# Tuning a minibinder against a peptidylprolyl isomerase

The target is a peptidylprolyl isomerase, or possibly one domain of it, from the FCB group of bacteria.

Target sequence: MRAAHIVVDNEALAEVLLTKAKAGADFSLLARTHSKDPSGSDGGDLGPFKPGDLIPAFEQLVQSLAPGDVGGALKTPRGFHVIKRIY

The starting design is a 72-residue minibinder: QSRRERRRRIRRLFRRMRRRIRRSRDGSEIFYRVLASLGVRVPREEAKTIFEKFRDDEEKFFEVFFELYEMQ

Predicted complex (target, then binder):
């Protein structure tokens, strides 16, 4: 599997970003603009990962998405995640 | 206008919207139309999703409403 994410500290901002991404906004641009995660400068791309590599709730959400779809917001200890499945 | 001034203005509008919603069975449609009147372009289905997620948490609902306005 492969996914990208945007991580923010504010739930309202995460929900707005999710809404914009679902409406077709450029996910990479949103990540570069808003994400606090180091991956944000690379469009939020986490690269390929295998089952067990990431937090189970994150992986379960990605598995529930069709490729290209966006989901969330997912709350973790790191903040609020907006997640796009790449494949 | 400063962000604080815009926030106060939008909160008043938000409270008026909520009064209309409480008197209606079409709360998500009222929300969608209020956003549209402010120039906020959100698809009807996404507006419905937001409404259903936050309708029972006024404080969070207002925060989402205000951020939608600010990020247009």
């Amino acid at each position: 599997m492969r996914a990208a994410h945007i991580v923010v500290d504010n739930e309202a901002l995460a929900e707005v970003l999710l809404t914009k991404a679902k409406a077709g906004a450029d996910f990479s641009l949103l990540a570069r603009t808003h994400s606090k995660d180091p991956s944000g400068s690379d469009g939020g791309d986490l690269g390929p990962f295998k089952p067990g590599d990431l937090i189970p709730a994150f992986e379960q959400l990605v598995q529930s998405l069709a490729p290209g779809d966006v989901g969330g917001a997912l709350k973790t200890p790191r903040g609020f995640h907006v997640i796009k499945r790449i494949y | 206008q400063s962000r604080r001034e815009r926030r106060r203005r939008i909160r008043r509008l938000f409270r008026r919207m909520r009064r209309r919603i409480r008197r209606s069975r079409d709360g998500s449609e009222i929300f969608y139309r209020v956003l549209a009147s402010l120039g906020v372009r959100v698809p009807r289905e996404e507006a419905k999703t937001i409404f259903e997620k936050f309708r029972d948490d006024e404080e969070k609902f207002f925060e989402v409403f205000f951020e939608l306005y600010e990020m247009q």

The site centers on a helical stretch of the target from Glu11 to Ala23, with His34 nearby. Glu11 and Glu15 make one end acidic, Ala12, Leu13 and Val16 offer a nonpolar patch beside Thr19, and Lys20 and Lys22 make the other end basic. The binder meets this surface with helices 3 and 4 and a loop.

All structures and binding outcomes here come from computation, and none from experiment. Each variant carries one binder mutation and is compared with the reference, the best design so far.

## The edges of the interface

Met71Gln, near the end of helix 4, has a negative predicted effect. The methionine lies against target Leu13, Val16, Lys20 and His34, with a backbone hydrogen bond to Lys20, whereas the glutamine variant cannot be placed reliably. A polar amide probably suits this largely nonpolar patch less well.

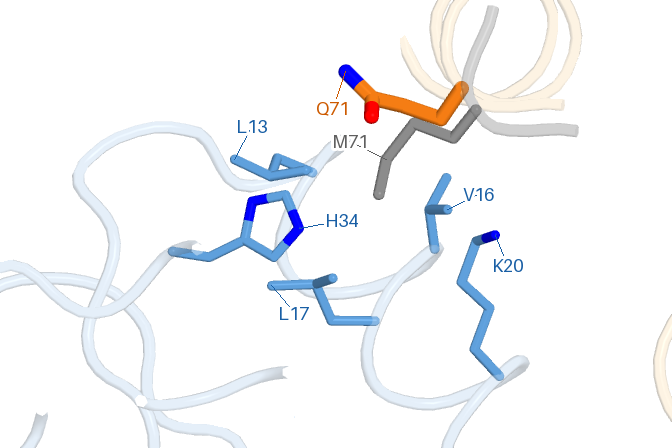
Met71Gln beside target Leu13, Val16, Leu17, Lys20 and His34, with the old side chain in gray, the new one in orange and target residues in blue. Here and below, any dashes link polar atoms that lie close in one sampled model; a bond that most other predictions lack is treated as absent in the text.

Glu46Asp, in helix 3, lowers predicted affinity. The glutamate rests on target Lys22, and with aspartate no dependable binding arrangement emerges. Since the charge is unchanged, the shorter reach is a likely cause. The starting design remains the reference.

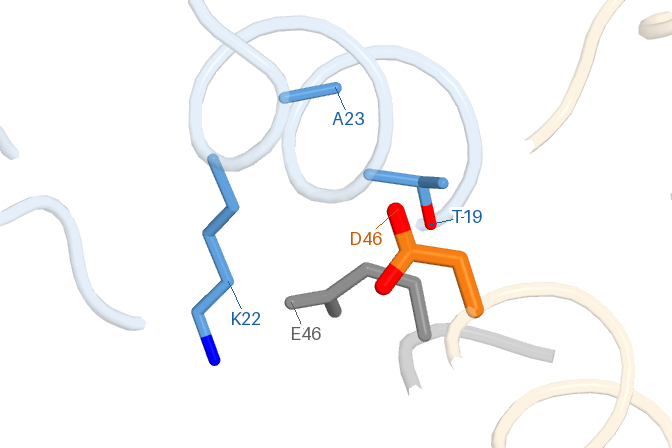
Glu46Asp with target Thr19, Lys22 and Ala23.

## Helix 4 and the nonpolar patch

For Glu63Asp, in helix 4, the predicted effect is positive. Either side chain only grazes target Ala12, but the binder's neighboring Val64 gains contact with target Glu15. The benefit may therefore be indirect, as the contacts at position 63 do not explain it. Asp63 is carried forward.

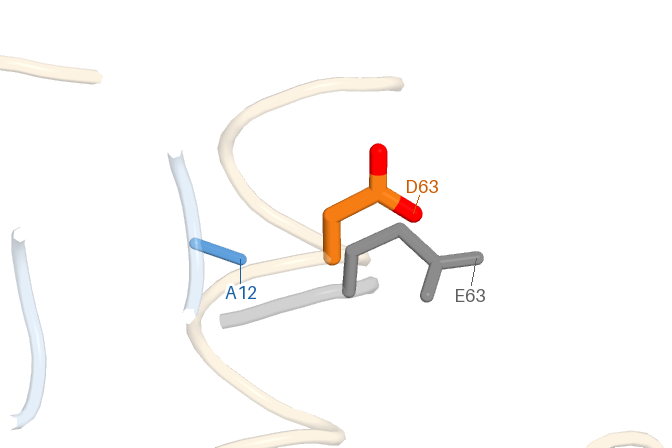
Glu63Asp next to target Ala12.

Met71Leu leaves predicted affinity about the same. Leucine keeps the contact with target Val16 and the backbone hydrogen bond to Lys20, but gives up packing against Leu13 and Lys20. Together with the glutamine result, this suggests that nonpolar character matters more here than the breadth of contact. The reference keeps Met71.

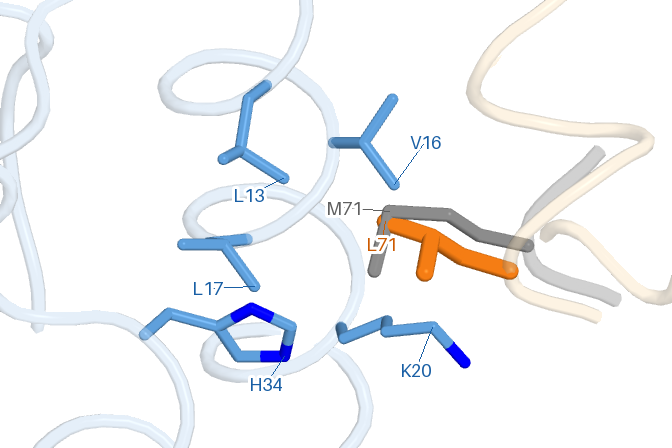
Met71Leu among target Leu13, Val16, Leu17, Lys20 and His34.

Predicted affinity is higher with Leu68Phe, in helix 4. Leucine touches target Val16, while the larger ring spans Val16 and Thr19. Binder Glu46 also gains contact with target Thr19, and binder Glu67 with target Leu13, although Met71 loses its backbone hydrogen bond. Fuller coverage of the target helix plausibly outweighs that loss, and Phe68 joins the reference.

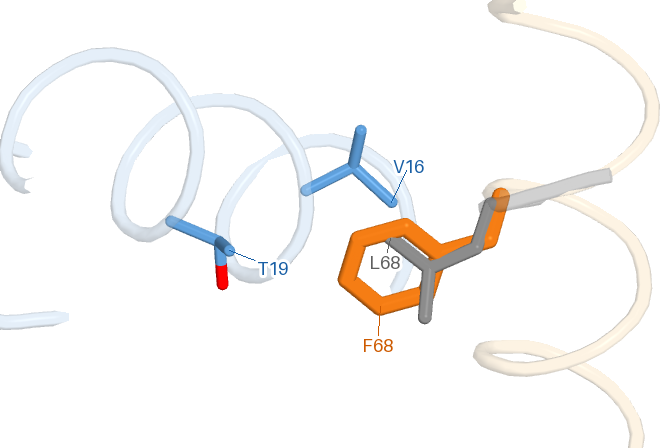
Leu68Phe with target Val16 and Thr19.

Val64Ala, one turn earlier in the same helix, has a strongly negative predicted effect. Valine sits against target Ala12 and Glu15, but alanine only brushes Ala12 and Val16. Despite some gains elsewhere, binder Glu46, Lys60 and Glu67 lose their packing on target Lys22, Glu11 and Ala12, respectively. Valine's branched side chain seems to help seat the whole interface, and it stays.

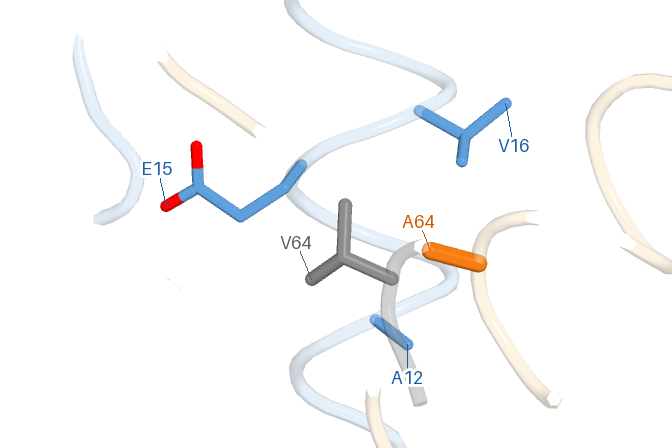
Val64Ala facing target Ala12, Glu15 and Val16.

## Around target Thr19

Ile50Gln, in helix 3, gives much lower predicted affinity. Isoleucine makes only glancing contact with target Glu15 and Thr19 in the reference, yet the variant has no trustworthy placement. Such light contact does not explain so large a change. Ile50, which is retained, may instead support the binder's own helical packing.

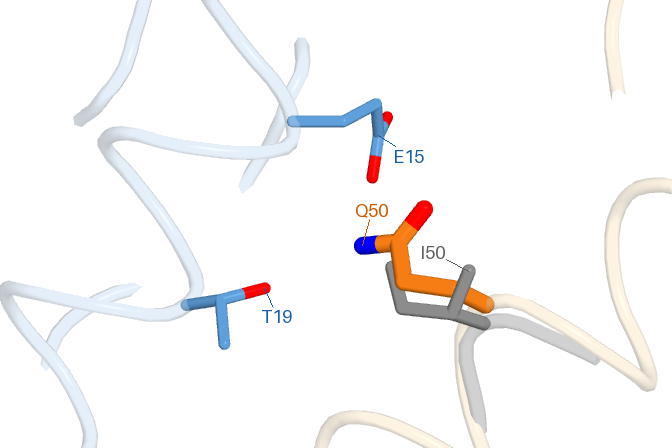
Ile50Gln near target Glu15 and Thr19, with the variant overlaid on the earlier design's pose.

In the loop before helix 3, Val42Ile has a positive predicted effect. Both residues lean on target Thr19, so no new partner accounts for the gain. Isoleucine's extra carbon may simply fill the space more snugly. This variant becomes the reference.

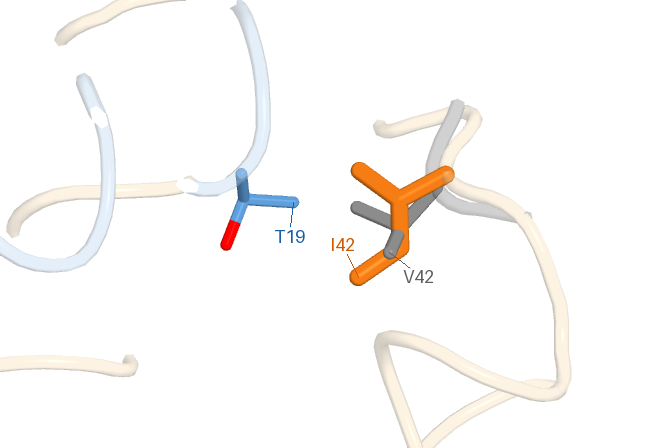
Val42Ile beside target Thr19.

## The acidic end and the adjoining patch

Lys60Arg, in helix 4, raises predicted affinity. Arginine preserves the salt bridge to target Glu11 but not lysine's packing against it, while binder Phe54 now reaches that glutamate. The broad guanidinium group may pair with the carboxylate in a way that leaves room for the ring. Arg60 is adopted.

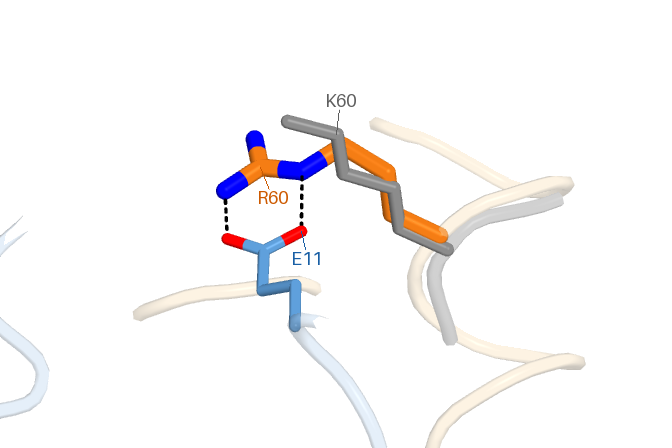
Lys60Arg opposite target Glu11.

Val64Ala, tried on this updated reference, again makes predicted affinity much lower. Valine's packing on target Ala12 and Glu15 dwindles to a faint touch on Ala12. The same result in two backgrounds strengthens the inference that this position needs more bulk than a methyl group.

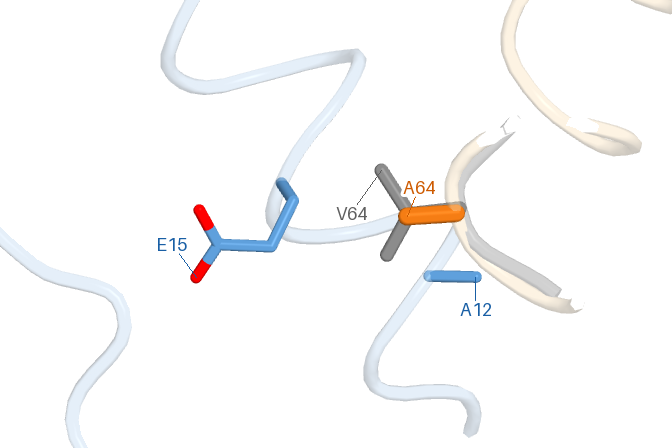
Val64Ala with target Ala12 and Glu15.

The predicted effect of Glu67Phe, in helix 4, is strongly negative. Both side chains lie across target Ala12, Leu13 and Val16, so the ring finds no new partner. Binder Lys53 gains a salt bridge to target Glu11, but at the other end binder Pro43 loses target Ala23, and binder Glu46 loses its packing on Thr19 and Lys22. A rigid ring may disturb how the binder sits, even on a nonpolar patch. Glu67 stays.

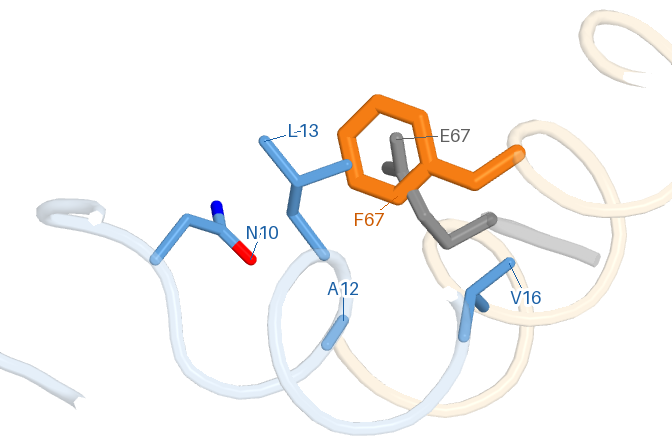
Glu67Phe over target Asn10, Ala12, Leu13 and Val16.

With Phe54His, in helix 3, predicted affinity falls sharply. Phenylalanine lies against target Glu11 and Glu15. Histidine keeps Glu15 and adds a hydrogen bond to it, but lets go of Glu11. Binder Val64 also loses target Glu15, and binder Glu46 loses its packing and salt bridge with target Lys22. The new hydrogen bond apparently cannot replace the larger nonpolar ring, so Phe54 is kept.

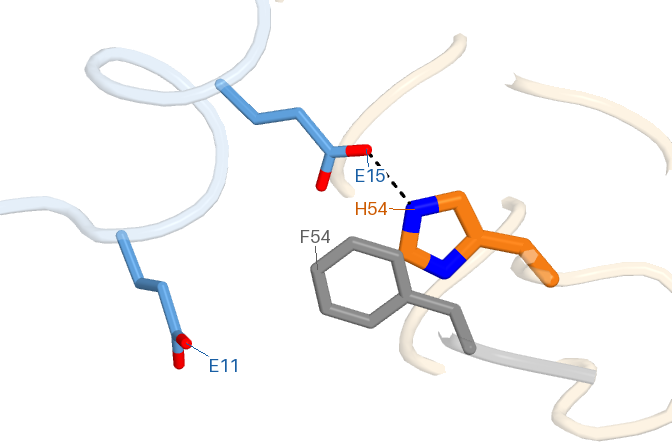
Phe54His alongside target Glu11 and Glu15.

Arg60Leu has a large negative predicted effect. Leucine cannot form arginine's salt bridge to target Glu11, and the variant finds no convincing position on the target. Positive charge, which lysine and arginine share, appears important at this acidic end. The reference is unchanged.

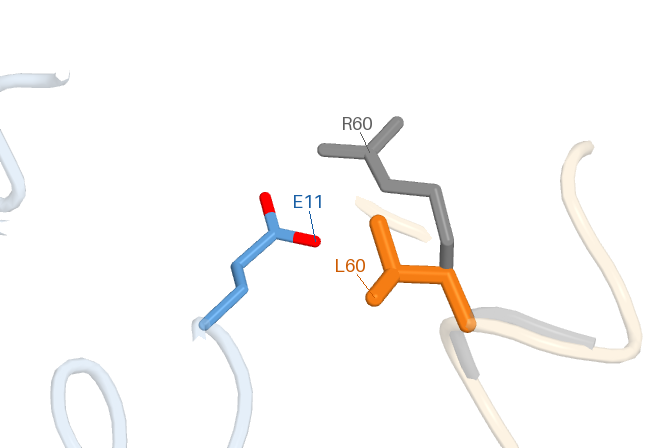
Arg60Leu near target Glu11, with the variant superimposed on the earlier design's pose.

Glu67Lys is roughly neutral in its predicted effect. Lysine covers target Ala12, Leu13 and Val16 as glutamate does, though binder Pro43 loses contact with target Ala23. Tolerance of a charge reversal suggests that this position works through its flexible carbon chain, with the sign of the charge mattering little. Glu67 remains in the reference.

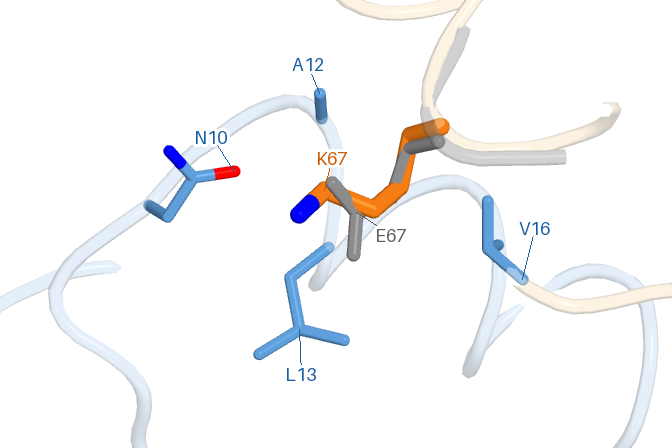
Glu67Lys with target Asn10, Ala12, Leu13 and Val16.

## The basic end, by target Lys22 and Ala23

Ile42Arg lowers predicted affinity greatly. The loop residue trades packing on target Thr19 for a hydrogen bond to the backbone of Ala23, and the binder shifts. Its Pro43 leaves target Ala23, and its Glu46 loses both packing and salt bridge with target Lys22. A long, charged side chain seems a poor fit where compact nonpolar ones sit well, and Ile42 is retained.

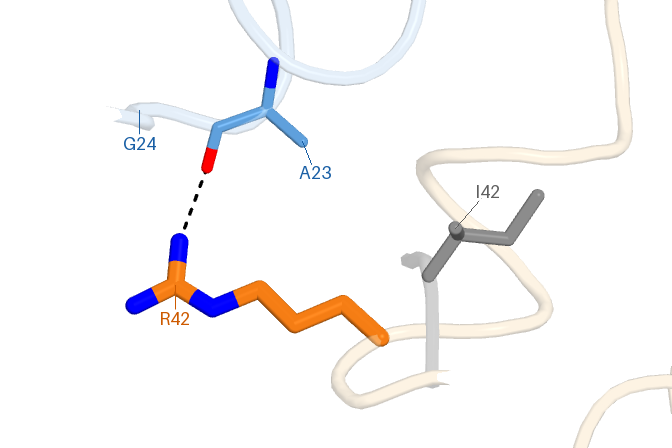
Ile42Arg near target Ala23 and Gly24, with the old binder overlaid on the new pose.

For Glu46Trp, the predicted effect is strongly negative. Glutamate touches target Thr19 and Lys22 and forms a salt bridge with the lysine. Tryptophan contacts Lys22 and Ala23 without any charge pairing, and binder Pro43 loses its own contact with target Ala23. Read alongside the aspartate variant, this implies a need for both negative charge and reach. Glu46 stays.

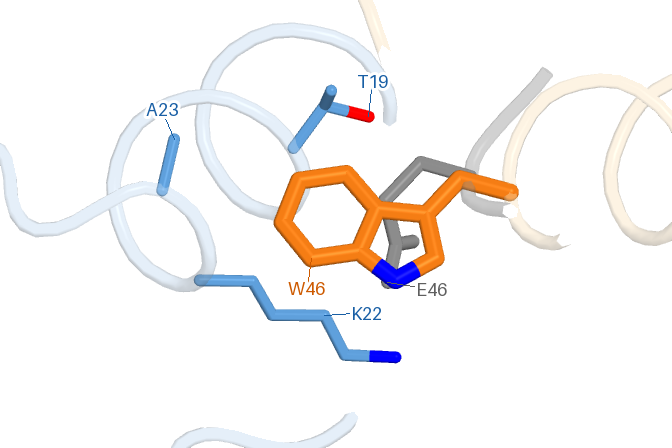
Glu46Trp beside target Thr19, Lys22 and Ala23.

## Helix 4 opposite target Glu11 and Ala12

Predicted affinity is far lower for Arg60Tyr. The salt bridge to target Glu11 is no longer possible, and the variant's placement is uncertain. Tyrosine can donate a hydrogen bond, but like leucine it is uncharged, which again points to a need for positive charge. Arg60 is kept.

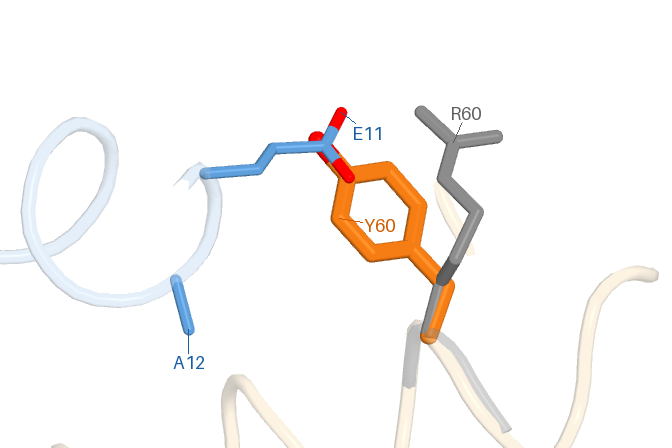
Arg60Tyr near target Glu11 and Ala12, with the variant overlaid on the earlier design's pose.

Glu67Tyr brings a steep drop in predicted affinity. Tyrosine retains target Ala12, Leu13 and Val16 and adds Asn10. However, binder Glu46 loses its salt bridge to target Lys22, and binder Phe54 and Val64 lose target Glu11 and Glu15, respectively. As with phenylalanine, a ring here seems to fit locally at the expense of contacts elsewhere, and it is not carried forward.

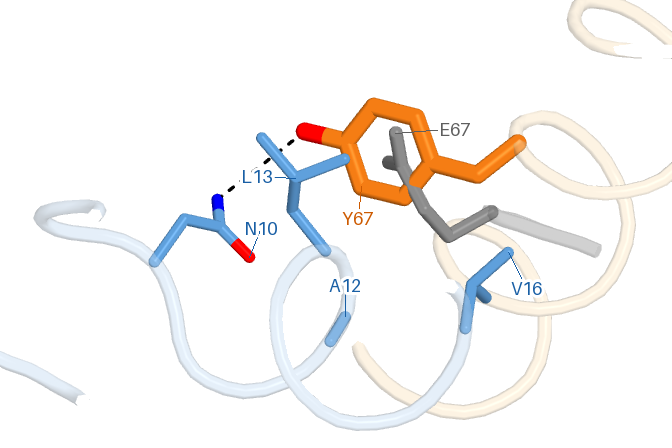
Glu67Tyr over target Asn10, Ala12, Leu13 and Val16.

## The whole interface

The best design combines Val42Ile, Lys60Arg, Glu63Asp and Leu68Phe. Its predicted affinity is far higher than that of the starting design, and its interface is modelled with confidence.

Final sequence: QSRRERRRRIRRLFRRMRRRIRRSRDGSEIFYRVLASLGVRIPREEAKTIFEKFRDDEERFFDVFFEFYEMQ

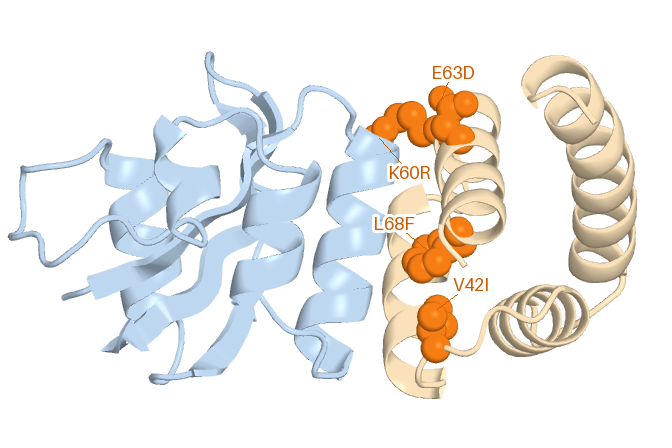
The final complex, with the target in pale blue, the binder in pale orange and the side chains that differ from the start as orange spheres.

The predictions favor a binder that covers the target helix with nonpolar side chains and matches the charge at each end. At the acidic end, binder Arg60 and Lys53 pair with target Glu11 and Glu15. At the basic end, binder Glu46 reaches target Lys22, while Pro43 rests on target Ala23.

Between these anchors, the favored binder residues are isoleucine at 42 and 50, phenylalanine at 54 and 68, valine at 64, and methionine or leucine at 71. Position 67 suits a long, flexible side chain of either charge, and aspartate is preferred to glutamate at 63, for reasons that remain unclear.

The same predictions argue against removing the positive charge at 60, shortening or neutralizing Glu46, shrinking Val64, placing polar side chains at 42, 50, 54 or 71, and putting an aromatic ring at 67. On this target, a new hydrogen bond or local contact is not favored when it comes with a weaker hold on Lys22 and lost packing along the helix.